# Editing a nanobody against a class IV aminotransferase

The target was a class IV aminotransferase from Pseudomonadota.

Target sequence: MRRDWAIALLSAWTPPAAQPGVVGPSTTPALPPNHPLAGIKSLSAAHWVQVRREAQGQGWLDAIVPDAQGFLTEGAGHNIVWMTGADQIVTPPLNQGILPGIGRRRLLERLQQRGIRVEERPLHRDELPSGAKMILTNAVVPPRPAFWLAPPVQEDNLPDWLIAEIQAWPAP

Starting nanobody (both chains numbered sequentially): QVQLVESGGGLVQAGGSLRLSCAASGSIANANSVGWYRQAPGKQRELVAAIYGKSYLEYADSVKGRFTLSRDNAKNTVYLQMNSLKPEDTAVYYCNVIRGGNYWGQGTQVTVSS

Predicted structure:
């Protein structure tokens, strides 16, 4: 039994939330076709441990796996959201085989209630400039701000609504 | 505070090569990014190449296959090997490091004559 995989996976989603981190794309190969007898979770566990180790090696909070066409899906421990403007976000749609995270759903509902424009559409890695403002979500912790690849070259503050949302995030 | 000093620029004929160096006054090993930008007269500063994290490389499409970015963490130095230079590569090249802050060098001129 490869218990270090489970320990590494669990530790991946309890990082401190004090400062925005960095997230980047995974270069780990795309998951092989599903085997009928091996369920998606068993293949996903080994793959996601490699993705997490890649992120740790880069100093990133997570690494986001692109599909074969370069469209971003999800990270080892997070769904992703891109803040494209002051009041607009983009997130990959669930029909890309992305886990329907409870944190993702809760965040999208709360942002819609705030009047933030929410767009669920494919997100190609080439659309994201370095320094792009991101939100990482999972079921365990409040939404987590991050930057794509590096903090922005020109300083750019997080929007007030995101800070308010993180502060007001309900307990699980 | 990190100070960055570029060197290695100059005049070169099209098809030639140059190697730019950027010496940092402090450690670059744990930088969020290290890399090179360039600015041609009348144009915006643009990314040429960067290393994000420890090893994730990005190159501008216009330089892929011709330029190679590397670093020597022991010397706190970033290098840009520029081969097959074109007149369109003429610009001031700036070293950039993001590590707890955003740091720029003074720039080094690269001029590629046809």
């Amino acid at each position: 039994m490869r218990r270090d995989w489970a320990i590494a996976l669990l530790s991946a989603w309890t990082p401190p939330a004090a400062q925005p981190g960095v997230v980047g794309p995974s270069t780990t190969p795309a998951l092989p076709p599903n085997h009928p007898l091996a369920g998606i979770k068993s293949l996903s566990a080994a793959h996601w441990v490699q993705v997490r180790r890649e992120a740790q090696g880069q100093g990133w909070l997570d690494a986001i796996v692109p599909d074969a066409q370069g469209f971003l899906t999800e990270g080892a421990g997070h769904n992703i959201v891109w803040m494209t403007g002051a009041d607009q976000i983009v997130t990959p749609p669930l029909n890309q085989g992305i886990l329907p995270g409870i944190g993702r759903r809760r965040l999208l509902e709360r942002l819609q209630q705030r009047g933030i424009r929410v767009e669920e559409r494919p997100l190609h890695r080439d659309e994201l400039p370095s320094g792009a403002k991101m939100i990482l979500t999972n079921a365990v912790v409040p939404p987590r701000p991050a930057f794509w690849l590096a903090p922005p070259v020109q300083e750019d503050n997080l929007p007030d609504w995101l800070i308010a949302e993180i502060q007001a995030w309900p307990a699980p | 505070q990190v100070q960055l000093v570029e060197s290695g620029g100059g005049l070169v004929q099209a098809g030639g090569s140059l190697r730019l160096s950027c010496a940092a006054s402090g450690s670059i090993a744990n930088a969020n990014s290290v890399g090179w930008y360039r600015q041609a007269p009348g144009k915006q500063r643009e990314l040429v190449a960067a290393i994000y994290g420890k090893s994730y490389l990005e190159y501008a499409d216009s330089v892929k296959g011709r330029f190679t970015l590397s670093r020597d963490n022991a010397k706190n130095t970033v290098y840009l090997q520029m081969n097959s230079l074109k007149p369109e590569d003429t610009a001031v090249y700036y070293c950039n490091v993001i590590r707890g802050g955003n740091y720029w060098g003074q720039g080094t001129q690269v001029t590629v004559s046809s």

All structures and binding changes were computed predictions, not laboratory measurements.

## G53R, Y56F and N102I

In the first trial, G53R, Y56F and N102I were predicted to underperform the baseline, initially the starting nanobody, by a wide margin. No reliable pose emerged. In CDR2, Y56 had packed against target P25, W60 and L149 and hydrogen-bonded to R125, while G53 grazed Q58 and W60. In CDR3, N102 had bonded to the backbone of target V153. Losing these polar groups, or crowding the glycine site, could explain the decline.

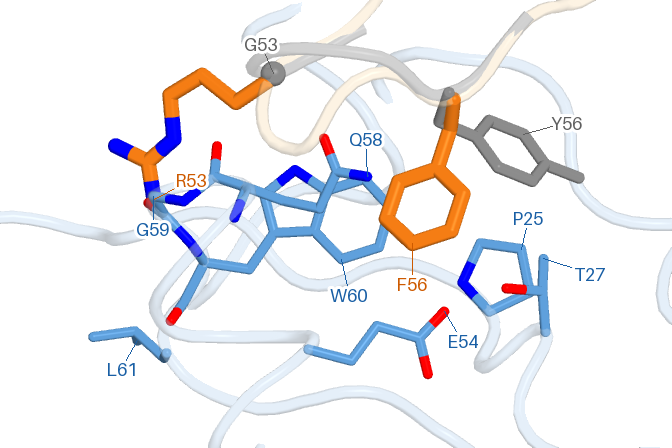
Y56F and G53R overlaid on the baseline pose near target P25, Q58 and W60, with old side chains gray, new ones orange and target residues blue. Each close-up shows one of several predicted models, with close polar atoms joined by dashes; only those that persist from model to model count as bonds in the text.

## N32S and G53M

For the N32S and G53M variant, predicted affinity fell sharply, and the binder could not be placed with confidence. N32, in CDR1, had rested on target A150 and P151. Serine offered less surface there, while methionine may have been too bulky for the glycine position.

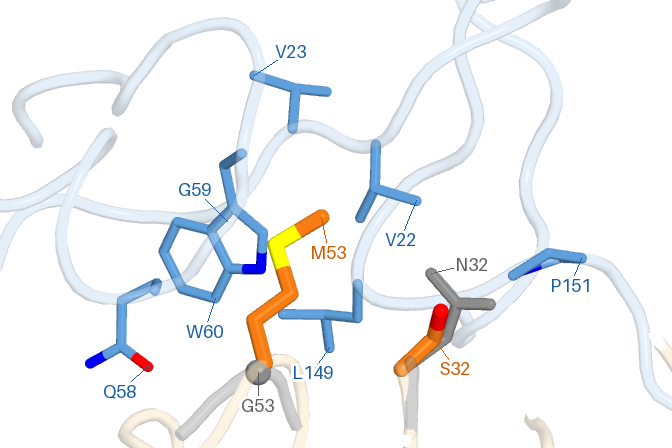
N32S and G53M overlaid on the baseline pose near target Q58, W60 and P151.

## N96A and N102R

With N96A and N102R in place, modelled binding dropped steeply. Neither residue at CDR3 position 96 made a steady contact. R102 still packed against target V153 but lacked the asparagine's hydrogen bond to its backbone. That loss was a plausible cause, although an indirect effect of N96A remained possible.

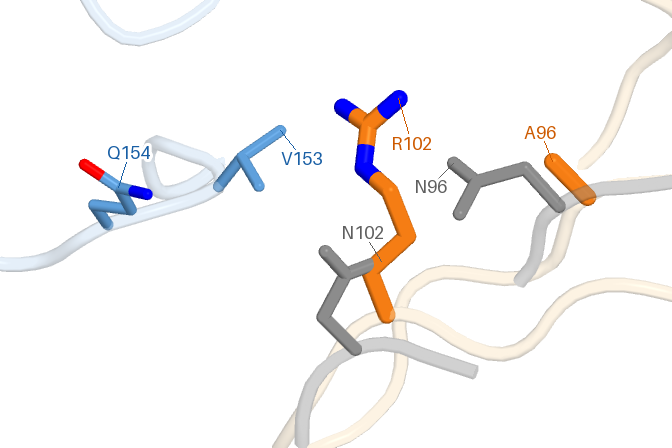
N102R and N96A beside target V153 and Q154.

## Y52I, Y56E and I98Q

The Y52I, Y56E and I98Q variant looked like a far worse binder in the prediction, which gave no dependable pose. Y52, in CDR2, had lain against target S130, L149 and A150, and I98, in CDR3, against P151 and V153. Removing two aromatic rings and adding charged and polar groups probably suited this largely nonpolar surface poorly.

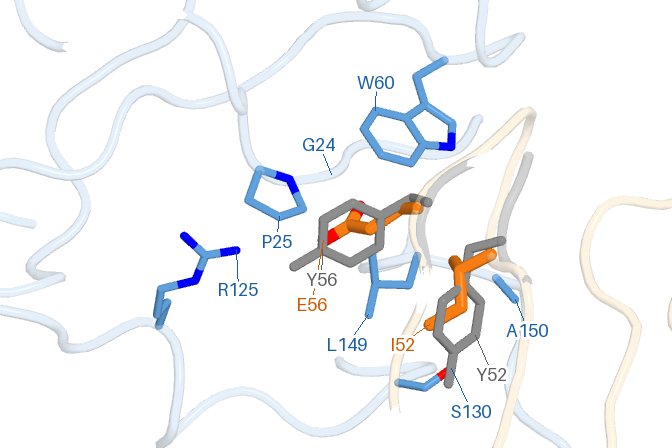
Y56E and Y52I overlaid on the baseline pose near target W60, R125 and L149.

## S55N, N96T and I98T

The binder carrying S55N, N96T and I98T was predicted to underperform the baseline. In CDR2, N55 preserved both of the serine's hydrogen bonds to target Q58, and T96 remained without a steady partner. The smaller, more polar T98 kept target P151 but lost V153. Reduced packing may have outweighed a new bond from binder N102 to the target's P152 backbone.

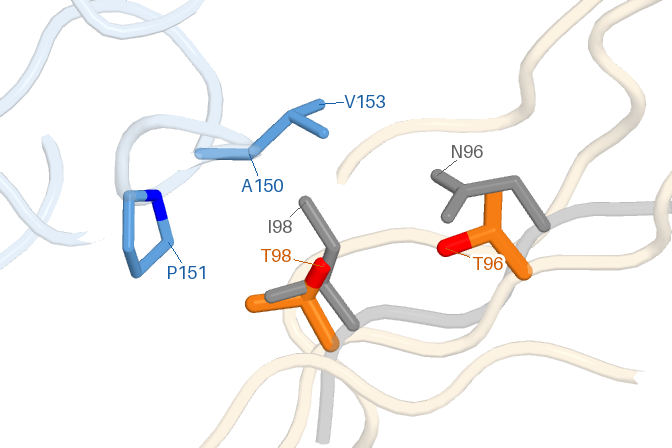
I98T and N96T near target A150, P151 and V153.

## N32T, N96H and I98F

For the N32T, N96H and I98F variant, computed affinity rose. T32 retained the contacts with target A150 and P151. F98 packed on target P151 but no longer on V153, which H96 now reached from a previously unengaged position. Two rings may have covered this proline and valine better than one isoleucine, although no edit could be credited alone. All three were carried forward as the new baseline.

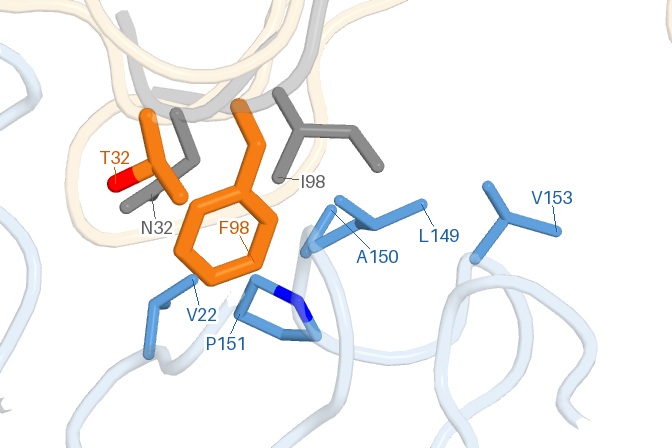
N32T and I98F near target A150, P151 and V153.

## T32N, Y52L and F98D

With T32N, Y52L and F98D in place, predicted binding fell far below the new baseline, and the pose was uncertain. T32N restored the original residue beside target A150 and P151. Leucine lacked both the ring of Y52 and the hydrogen bond it made to target S130 in this baseline. Aspartate put a charge where F98 had covered target P151, probably an unfavorable exchange.

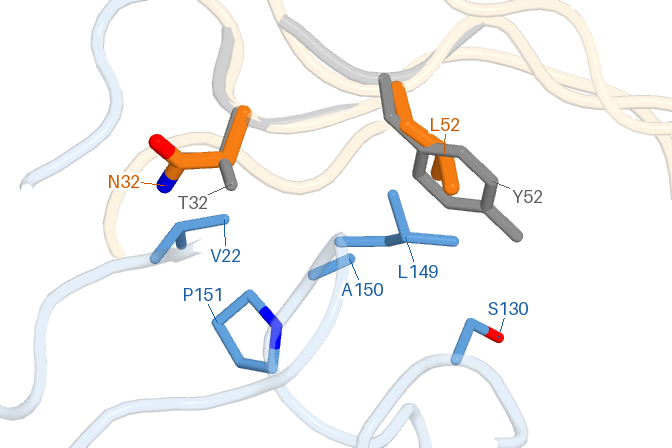
Y52L and T32N overlaid on the baseline pose near target S130, A150 and P151.

## S55A, Y56F and F98L

The S55A, Y56F and F98L variant looked much weaker in the model and had no trustworthy placement. The edits removed the hydroxyls with which S55 and Y56 could bond to target Q58 and R125, along with the ring over P151. The result suggested that nonpolar side chains alone were insufficient for these contacts.

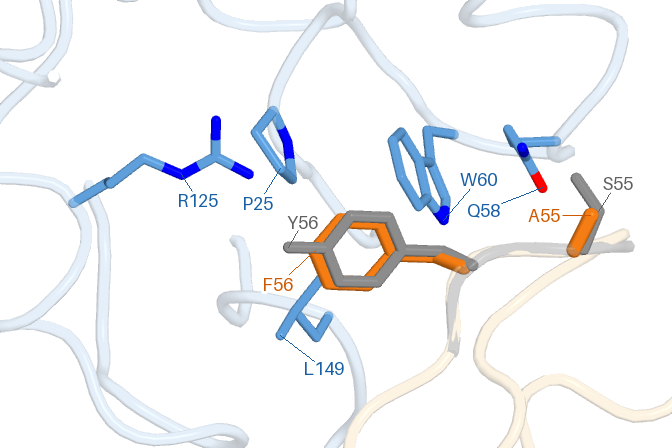
Y56F and S55A overlaid on the baseline pose near target Q58, W60 and R125.

## E58K, H96N and F98D

Combining E58K, H96N and F98D was predicted to leave the binder well behind the baseline, without a credible pose. The binder's E58, in CDR2, had only brushed target S130 and L149, so contacts said little about its charge reversal. Replacing the rings on target V153 and P151 with small polar and charged groups offered a likelier explanation.

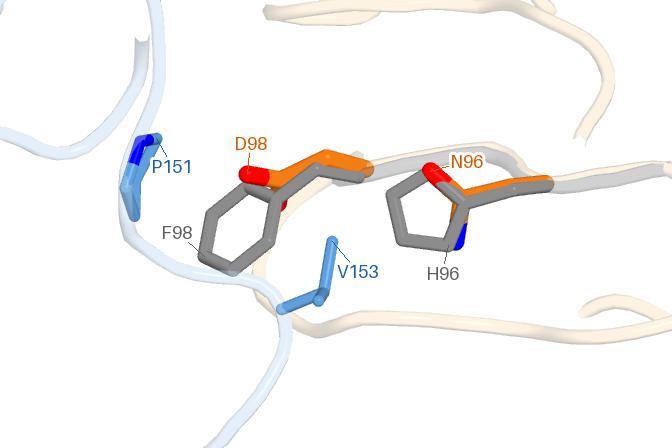
F98D and H96N overlaid on the baseline pose beside target P151 and V153.

## Y52R, Y56H and E58M

For the Y52R, Y56H and E58M variant, predicted affinity declined greatly, and no pose was well supported. Arginine brought a flexible, charged chain to the site against target L149 and A150. Histidine, shorter than tyrosine, may have been unable to cover target P25 and W60 while reaching R125. The peripheral E58M edit could not be judged separately.

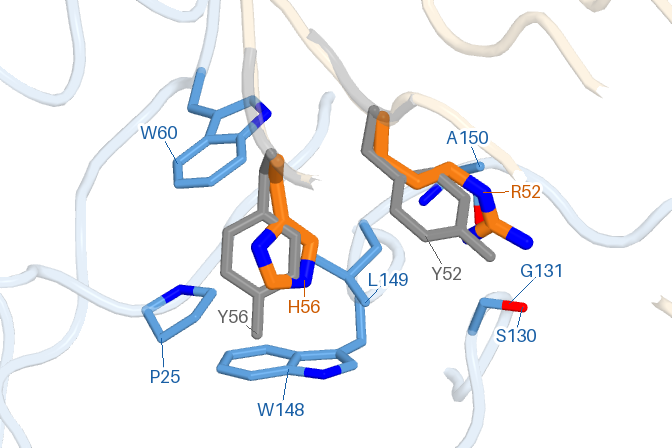
Y52R and Y56H overlaid on the baseline pose near target P25, W60 and L149.

## S33T, Y52F and F98V

With S33T, Y52F and F98V in place, modelled binding fell. T33, in CDR1, remained marginal, grazing target L149 as well as A150. F52 kept the tyrosine's packing but not its bond to target S130. V98 made no steady contact, T32 lost target A150, and H96 and N102 stopped packing on V153. Shrinking position 98 may have loosened its neighbors' hold on this loop.

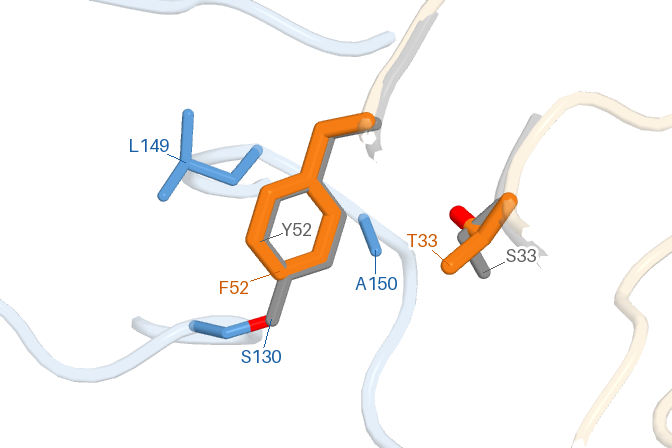
Y52F and S33T beside target S130, L149 and A150.

## Y52I and N102V

The Y52I and N102V variant looked like a worse binder in the prediction, and its pose shifted. I52 kept target L149 and A150 but lost S130, while V102 left target V153 and its backbone bond for E155. Binder T32 moved from target A150 to V22, Y56 lost its bond to R125, and K54 stopped packing on Q58. New hydrogen bonds from binder Y37 and K54 to the backbones of target P151 and Q58, respectively, apparently did not compensate.

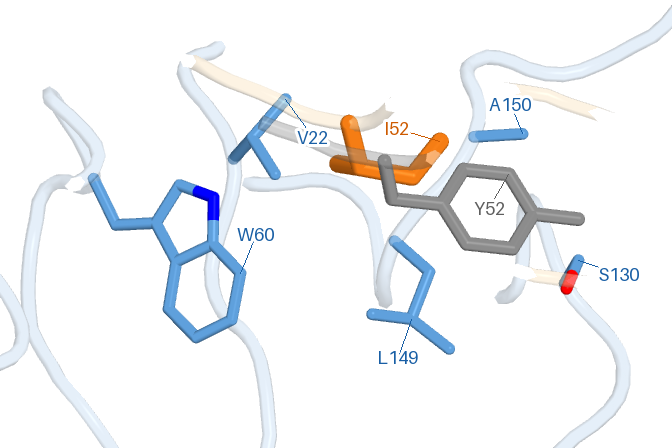
Y52I near target S130, L149 and A150.

## Y52R and E58Y

The binder with Y52R and E58Y was expected to underperform the baseline severely, and its position was unresolved. Y56 was intact this time, strengthening the inference that arginine fitted poorly against target L149 and A150. A bulky tyrosine at binder position 58, at the edge of the same patch, could also have interfered.

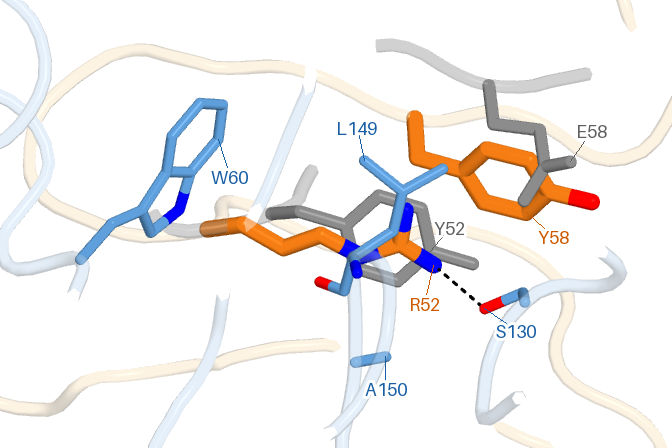
Y52R and E58Y near target S130, L149 and A150.

## G53L, F98V and N102K

For the G53L, F98V and N102K variant, computed affinity plunged, and no convincing pose remained. Each edit repeated an earlier kind of change: added bulk beside target Q58 and W60, less coverage of P151, and removal of the amide that had bonded to the V153 backbone. Any of these could have contributed.

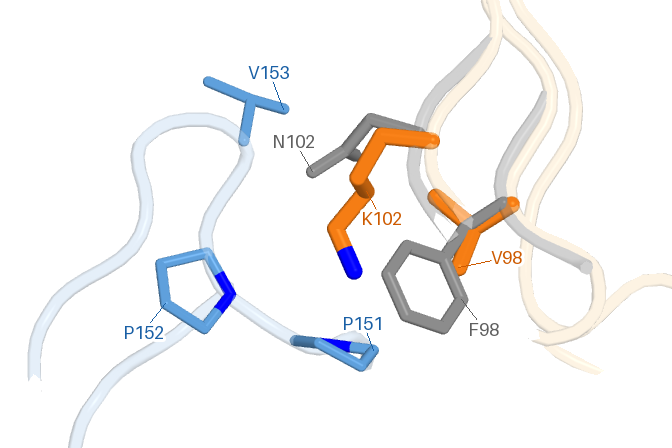
N102K and F98V overlaid on the baseline pose near target P151, P152 and V153.

## Y52F and F98Y

With Y52F and F98Y in place, predicted binding rose. F52 packed against target S130, L149 and A150 without the hydrogen bond to S130, and Y98 stayed on target P151. The contacts did not explain the gain, but they suggested that the ring at position 52 mattered more than its hydroxyl. The earlier decline with Y52F therefore more likely reflected F98V or S33T. Both edits were carried into the baseline.

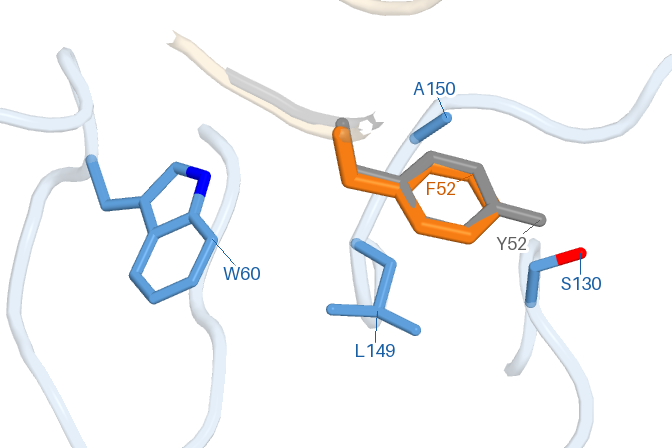
Y52F beside target S130, L149 and A150.

## F52M and S55Y

The F52M and S55Y variant looked far poorer than this baseline in the model, with no reliable pose. Methionine replaced the flat ring against target L149 and A150 with a flexible chain. Tyrosine may have been too large to preserve the hydrogen bonds to target Q58 that both serine and asparagine had made.

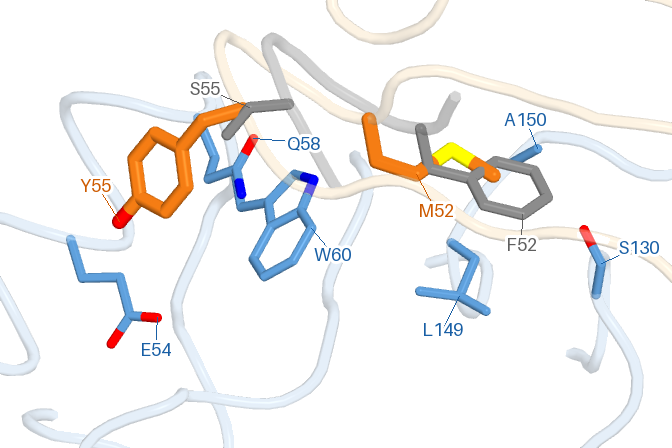
F52M and S55Y near target Q58, S130 and L149.

## The final design

The best design carried N32T, Y52F, N96H and I98Y relative to the start. It had a confidently modelled interface and was predicted to bind better than the starting nanobody.

Final sequence: QVQLVESGGGLVQAGGSLRLSCAASGSIANATSVGWYRQAPGKQRELVAAIFGKSYLEYADSVKGRFTLSRDNAKNTVYLQMNSLKPEDTAVYYCHVYRGGNYWGQGTQVTVSS

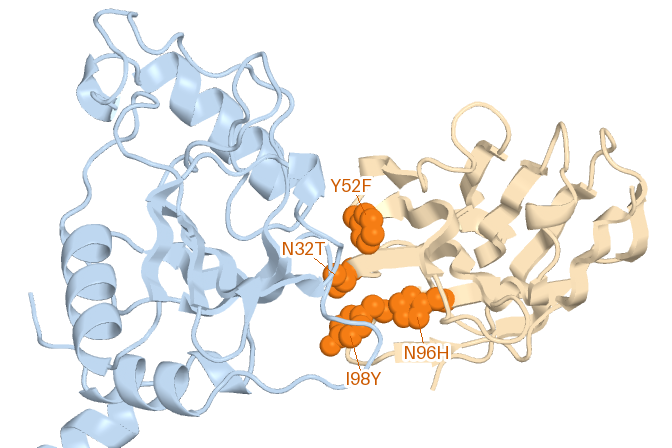
The final complex, with the target pale blue, the binder pale orange and side chains differing from the start as orange spheres.

## What the target favors in a binder

The predictions favored aromatic packing on the target's loops, supported by a few hydrogen bonds. Because every trial combined edits, the preferences at individual positions remained inferences.

In CDR2, the favored arrangement had phenylalanine or tyrosine at position 52 against target S130, L149 and A150, and tyrosine at 56 to cover P25, W60 and L149 while bonding to R125. Glycine was retained at 53. The K54 backbone and a small polar residue at 55 bonded to the target's helical Q58.

Along the target loop from A150 to V153, the predictions favored threonine at binder position 32 on A150, an aromatic residue at 98 on P151, and histidine at 96 on V153. Framework residues Y37 and W104 also packed on V153, and N102 supplied hydrogen bonds to the target backbone at P152 and V153.

The changes to avoid, on these predictions, were bulky residues at 53 or 55, nonaromatic residues at 52, smaller or charged residues at 98, and replacement of Y56 or N102.